# Mutations at the interface between a nanobody and a NIPSNAP domain

On this NIPSNAP domain-containing protein from Lactobacillaceae, the nanobody covers a largely hydrophobic helical patch, an adjoining strand and a few loop residues. The structures and changes in binding described here are predicted, and none has been measured.

Target sequence: MKQLRIYTLKDQAAAHEYLENHWTKHLVSLPKFGIHVEKVFGENNPSGNCRVFALVSSSQDNLHELNAKYMQSDAFKDDMQGFDMTKIVSVEDVDLFPGENISNLF

Starting nanobody: EVQLVESGGGLVQPGGSLTLSCAASGSAISDYAVAWYRQAPGKKRELVAGISEGGSTNYMDSVKGRFTISRDNAKNSVYLQMNSLRAEDTAVYYCAAKKWEPSFTQYWGQGTLVTVSS

Folding the sequences together gives this model.
Amino acid sequence: MKQLRIYTLKDQAAAHEYLENHWTKHLVSLPKFGIHVEKVFGENNPSGNCRVFALVSSSQDNLHELNAKYMQSDAFKDDMQGFDMTKIVSVEDVDLFPGENISNLF
Amino acid sequence: EVQLVESGGGLVQPGGSLTLSCAASGSAISDYAVAWYRQAPGKKRELVAGISEGGSTNYMDSVKGRFTISRDNAKNSVYLQMNSLRAEDTAVYYCAAKKWEPSFTQYWGQGTLVTVSS
């Protein structure tokens, strides 16, 4: 099961802080909950809301349940320590089907 | 689930002041981070100010030094003090209560109109 997570931050500074200081911790913690992080990207938008994109997967069939367990855990609380969540404007999850035939071309 | 009601909007001249209130019911506001947003006609809703559960604050650049967000958990309320108001501050102002657990969730008030006009 694959998912694109979209975090909309108030500005570029908040997106850089979230990516550099907190997503680096998520990279260590998420696999312990059965969630593989394939890639994380920051949107290049210096003048407005700025997004962070995370491509995640699991061999298990319910990423939403696995993520809910993570977000209720002490690991998540520790990973987010010092980040003001009011800098996050919205969070979206997009369930993906695999583009396996397309990805084999590259 | 928290219910939020904004109040304190109105007509004010440039350079004037208003205090907006966000009154919570159904749950304790102390469990939530709270942000004020505004939306002018034809524009996207934008984050104005936020206050964390622990009281840390952040502001958009154009309101720093003019606006102050505060919380009073005993009154179950969050406030936005707006000073040195400008015409570009004209908008509908909304408060939003946010939490992470079990998933990222936002609860919105109905909005209060602020008009800055001579």

Numbering is sequential along each chain. In the nanobody's CDR3, W100 rests against target M71, F76, M80, M85 and I88, while F104 covers target M85, I88 and V91. In CDR2, N58 hydrogen-bonds to target D84 and T86. Each step mutates the template, the best nanobody so far, and is compared with it.

## Step 1: G50E/F104W

G50E/F104W is predicted to bind far worse, with no reliable model of the complex. Binder G50, at the edge of target T86, gains a charged side chain, and the ring over target M85, I88 and V91 grows. Either could crowd the interface.

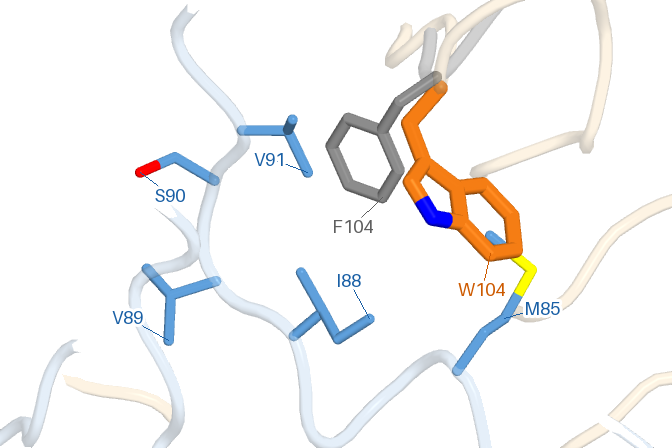
F104W laid onto the template's pose, with the old side chain gray, the new one orange and target M85, I88 and V91 among the blue residues. Dashes in these pictures mark polar contacts in a single prediction; a bond that most other predictions lack is treated as absent in the text.

## Step 2: G50Q/T57N

G50Q/T57N is expected to reduce affinity sharply, and its placement is uncertain. Binder T57 has no stable target contact, so suspicion falls on position 50, where there may be little room for a side chain near target T86.

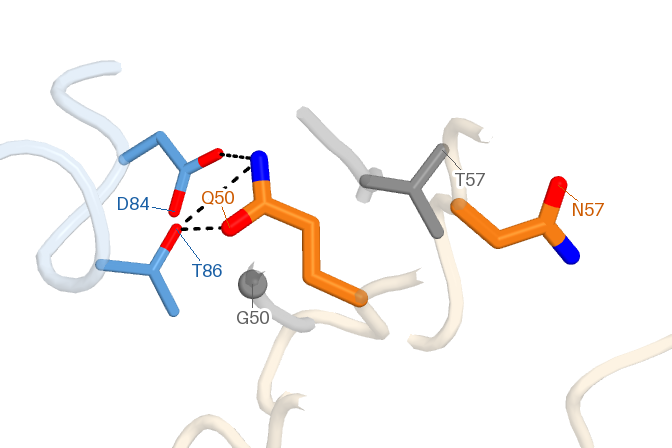
G50Q/T57N with target D84 and T86.

## Step 3: E101G/Q106E

E101G/Q106E is predicted to bind better and becomes the template. Binder position 101 loses a salt bridge to target K77, and 106 loses a hydrogen bond to the backbone of target V89. The faint contacts that remain do not explain the gain, although glycine might help the loop settle around neighbouring W100.

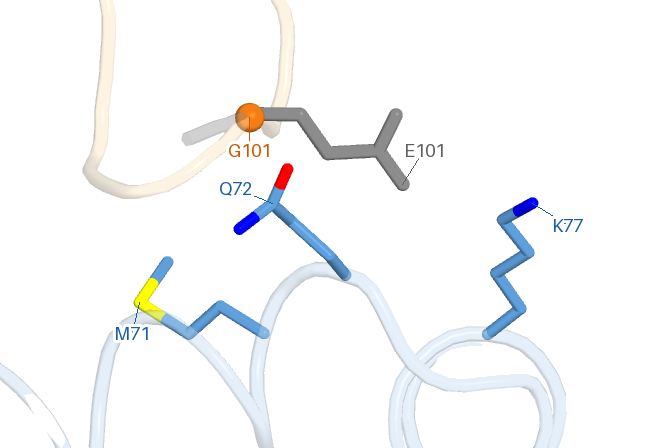
E101G with target M71, Q72 and K77.

## Step 4: N58H/K99T

A much weaker binder is expected from N58H/K99T, which cannot be placed with confidence. Histidine replaces the asparagine that hydrogen-bonds to target D84 and T86, while binder K99 only grazes target M85. These contacts cannot establish which mutation is responsible.

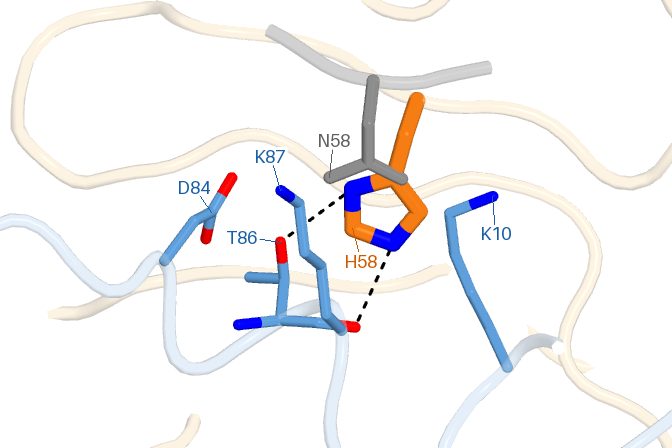
N58H with target K10, D84, T86 and K87.

## Step 5: A33G/K99R/P102D/S103G

A33G/K99R/P102D/S103G is predicted to be beneficial, and all four mutations are carried forward. Binder D102 keeps proline's contact with target Q72 and adds target A68. Binder G33 gives up alanine's packing on target M85, while positions 99 and 103 stay peripheral. Wider contact with the helix may contribute.

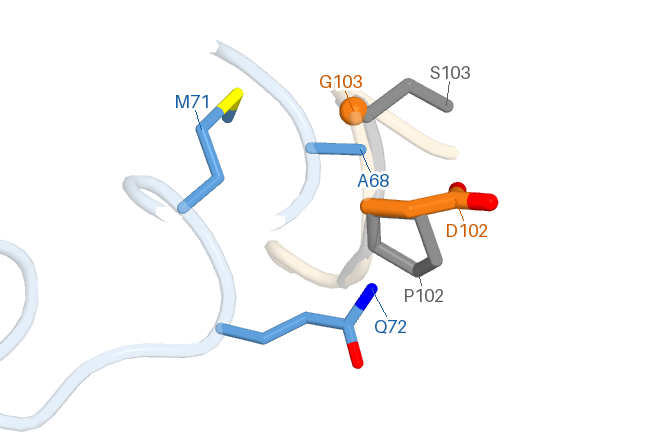
P102D/S103G with target A68, M71 and Q72.

## Step 6: S56D/F104S

S56D/F104S is predicted to be strongly deleterious, leaving no dependable bound model. Serine removes the ring covering target M85, I88 and V91, and aspartate adds a negative charge near target D84. Lost hydrophobic burial and charge repulsion are both plausible.

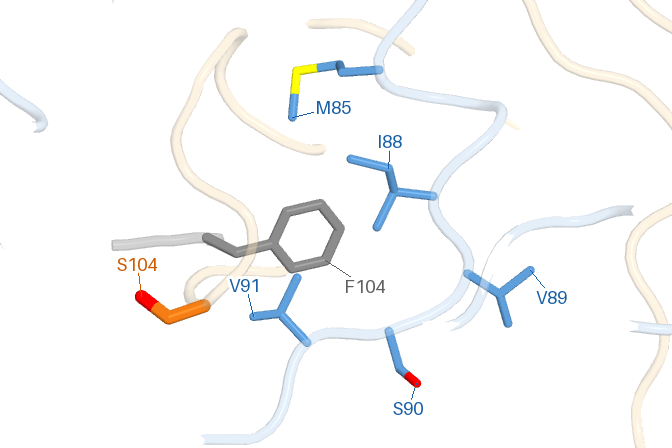
F104S laid onto the template's pose, with target M85, I88 and V91.

## Step 7: V34S/K98F/R99W/W100M

Far worse binding is predicted for V34S/K98F/R99W/W100M, whose orientation is unresolved. Binder positions 34 and 99 have little target contact, but K98 hydrogen-bonds to the backbone of target I88 and W100 spans the hydrophobic patch. Phenylalanine lacks lysine's donor group and methionine lacks tryptophan's broad face, so both losses may matter.

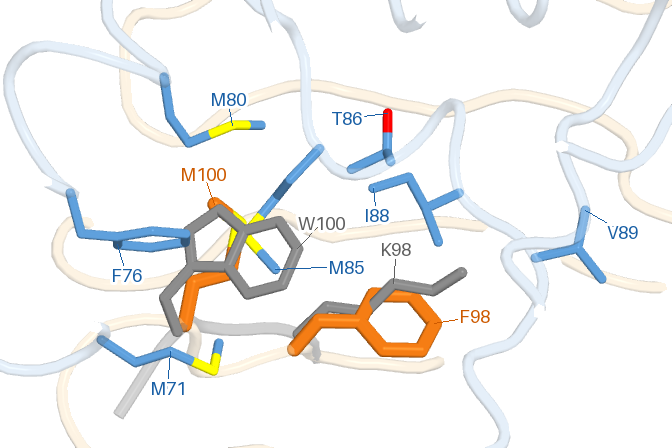
K98F/W100M laid onto the template's pose, with target M71, F76, M80, M85 and I88.

## Step 8: V34I/E53G/Y59P/G103S

V34I/E53G/Y59P/G103S is expected to be a far weaker binder. Proline removes the backbone hydrogen bond from binder position 59 to target K10, while the other mutated positions remain marginal or out of contact. Binder N58 also loses its bond to target T86, and L47 moves from target K10 to V89. Proline may distort this region beyond what new contacts from binder Y37 and M60 can offset.

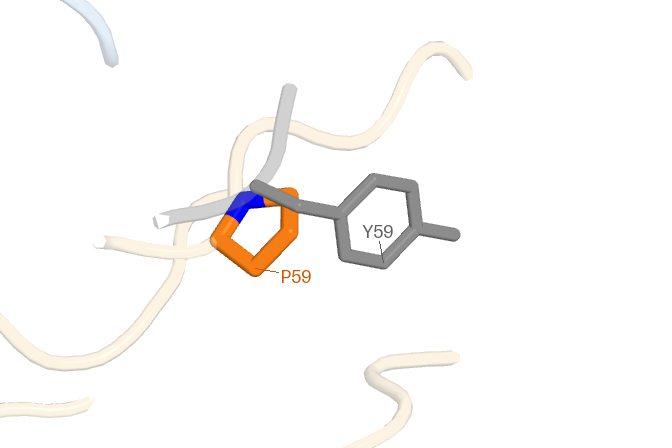
Y59P, with no target residue close enough to draw.

## Step 9: I51R/R99Y

I51R/R99Y is predicted to bind worse. Binder position 51 still skims target T86, and 99 loses its faint contact with target M85. The nanobody shifts, bringing A35 and Y37 onto the target, while N58 loses contacts with target T86 and K87, and W100 with target M71. This exchange may account for the cost.

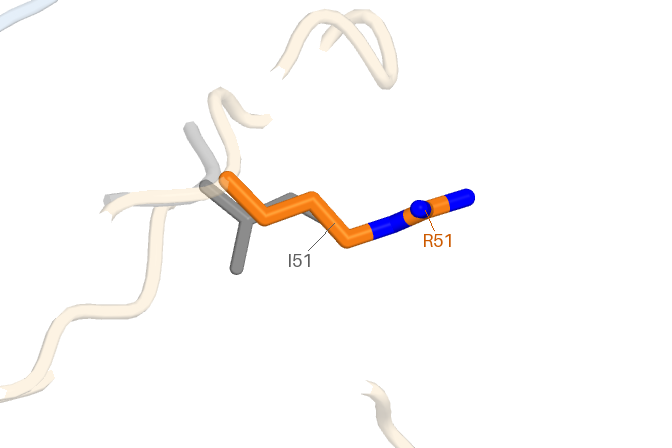
I51R, with no target residue near enough to show.

## Step 10: D102E/G103S

D102E/G103S is expected to enhance affinity and gives the new template. Binder E102 lies against target A68 and Q72, as aspartate does, and the restored S103 only brushes target M71. Glutamate's extra length may fit the helix better, but the unchanged partners leave the cause open.

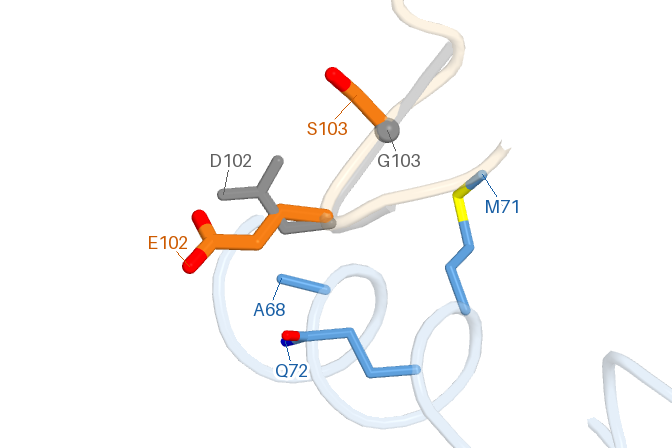
D102E/G103S with target A68, M71 and Q72.

## Step 11: G101L/F104L

G101L/F104L is predicted to bind much worse, and no convincing complex emerges. Leucine keeps binder position 104 hydrophobic but may not match a flat ring against target M85, I88 and V91. At 101, it adds bulk near target M71 and Q72 and restricts the backbone.

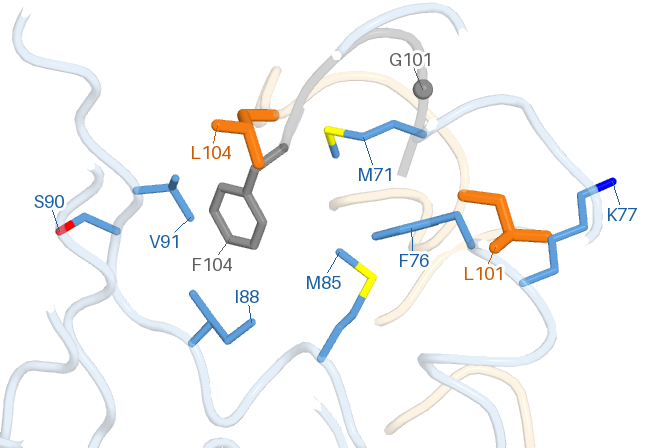
G101L/F104L laid onto the template's pose, with target M71, K77, M85, I88 and V91.

## Step 12: R99T/E106N

R99T/E106N is expected to reduce affinity. Both positions lose their charge and keep only light contact with target M85 and V89, respectively. Binder L47 and S52 release target K10 and D84, while binder Y37 and K98 gain contacts. The mixed changes offer no clear explanation.

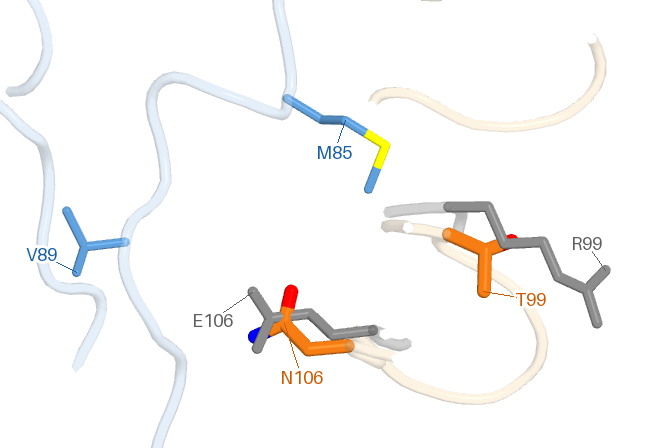
R99T/E106N with target M85 and V89.

## Step 13: G101S/S103K

G101S/S103K is predicted to be neutral, so the template is retained. Both positions stay on the fringe of target M71, which may be why a small side chain at 101 and a flexible one at 103 are tolerated.

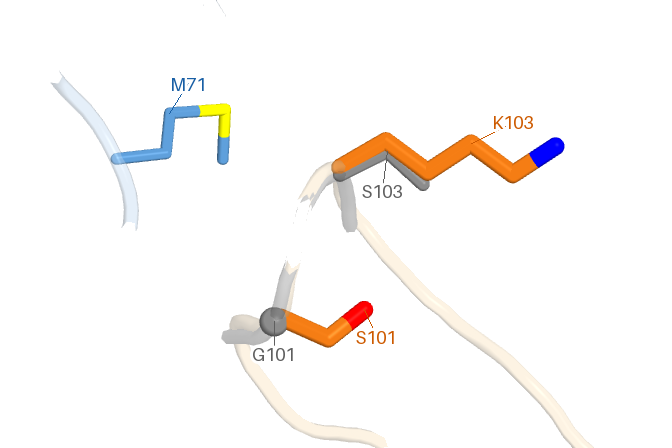
G101S/S103K with target M71.

## Step 14: T57Y/W100V/G101M/E102M

T57Y/W100V/G101M/E102M is predicted to be highly deleterious and has no trustworthy pose. Valine is probably too small to cover the patch under binder W100. However, the added bulk at binder positions 57 and 101, or the loss of glutamate beside target A68 and Q72, could also contribute.

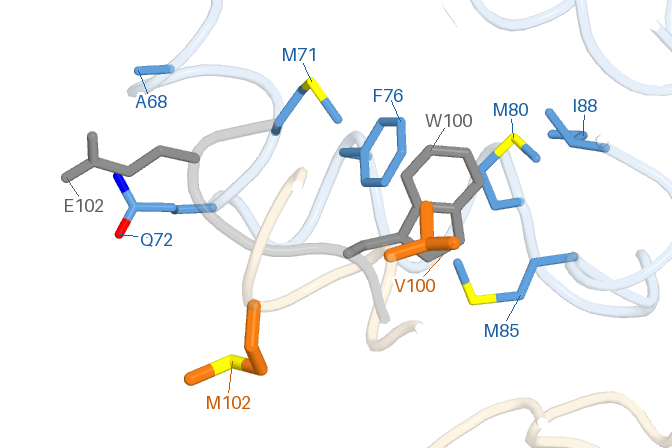
W100V/E102M laid onto the template's pose, with target A68, M71, Q72, F76, M80, M85 and I88.

## Step 15: V34D/E106F

V34D/E106F is expected to reduce affinity greatly, with no well-defined binding mode. The original residues scarcely reach target T86 and V89, so contacts explain little. Position 34 usually faces a nanobody's core, where a charge could disturb the fold.

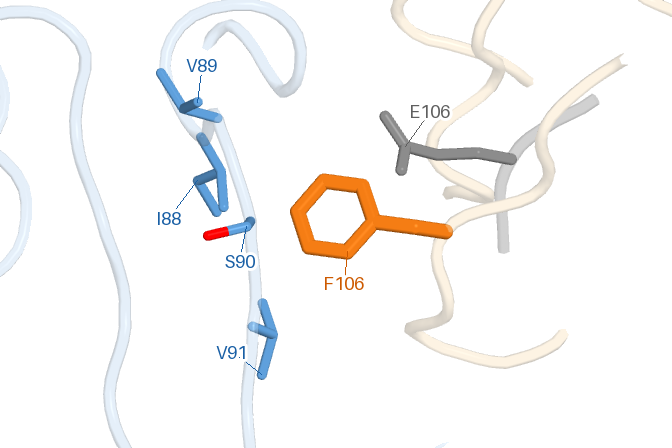
E106F with target I88, V89, S90 and V91.

## Step 16: V34M/N58H/R99T/E106Q

V34M/N58H/R99T/E106Q is predicted to bind about as well as the template, which stays in place. Binder H58 lacks asparagine's bond to target D84, but bonds to target T86, including its backbone, and still meets target K10 and K87. Binder Q106 and Y37 bond to the backbone of target V89, perhaps offsetting lost packing by binder L47 and S52. Positions 34 and 99 remain peripheral. H58 and T99 also occur in step 4, so their effect appears to depend on the surrounding sequence.

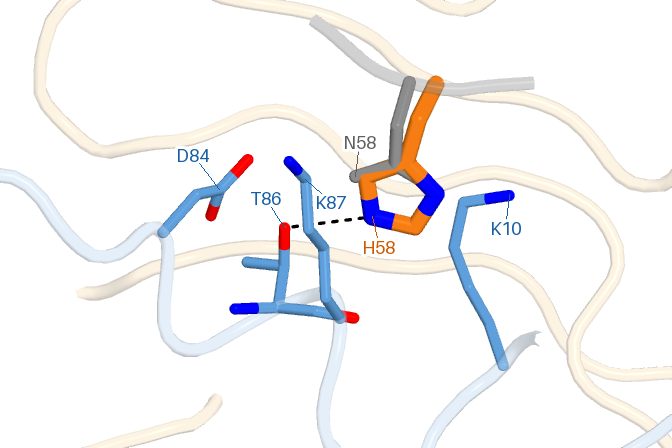
N58H in this variant, with target K10, D84, T86 and K87.

## The resulting design: A33G/K99R/E101G/P102E/Q106E

The step 10 template ranks highest and is predicted to bind far better than the starting nanobody.

Its sequence: EVQLVESGGGLVQPGGSLTLSCAASGSAISDYGVAWYRQAPGKKRELVAGISEGGSTNYMDSVKGRFTISRDNAKNSVYLQMNSLRAEDTAVYYCAAKRWGESFTEYWGQGTLVTVSS

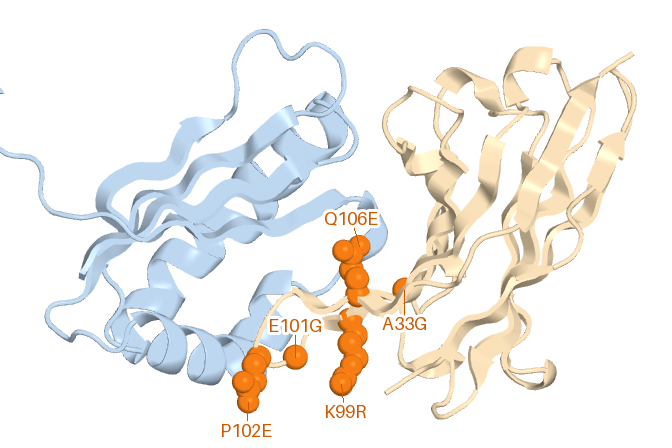
The whole complex, with the target pale blue, the nanobody pale orange and side chains that differ from the start as orange spheres.

## What this target wants from a binder

The predictions favour two aromatic anchors: binder W100 against target M71, F76, M80, M85 and I88, and binder F104 against target M85, I88 and V91. Every variant replacing either is predicted to bind far worse, although each also carries other mutations.

Around these anchors, the favoured design uses polar side chains. Binder K98 donates a hydrogen bond to the backbone of target I88, and E102 lies along target A68 and Q72. Binder N58 bonds to target D84 and T86, with histidine tolerated in one background. Binder position 101 appears to suit glycine or serine and needs no salt bridge to target K77.

The predictions disfavour combinations that put long side chains at binder position 50, bulky hydrophobic ones at 101, serine or aspartate at 34, or proline at 59. They favour keeping the anchors intact and adjusting the CDR3 residues between them.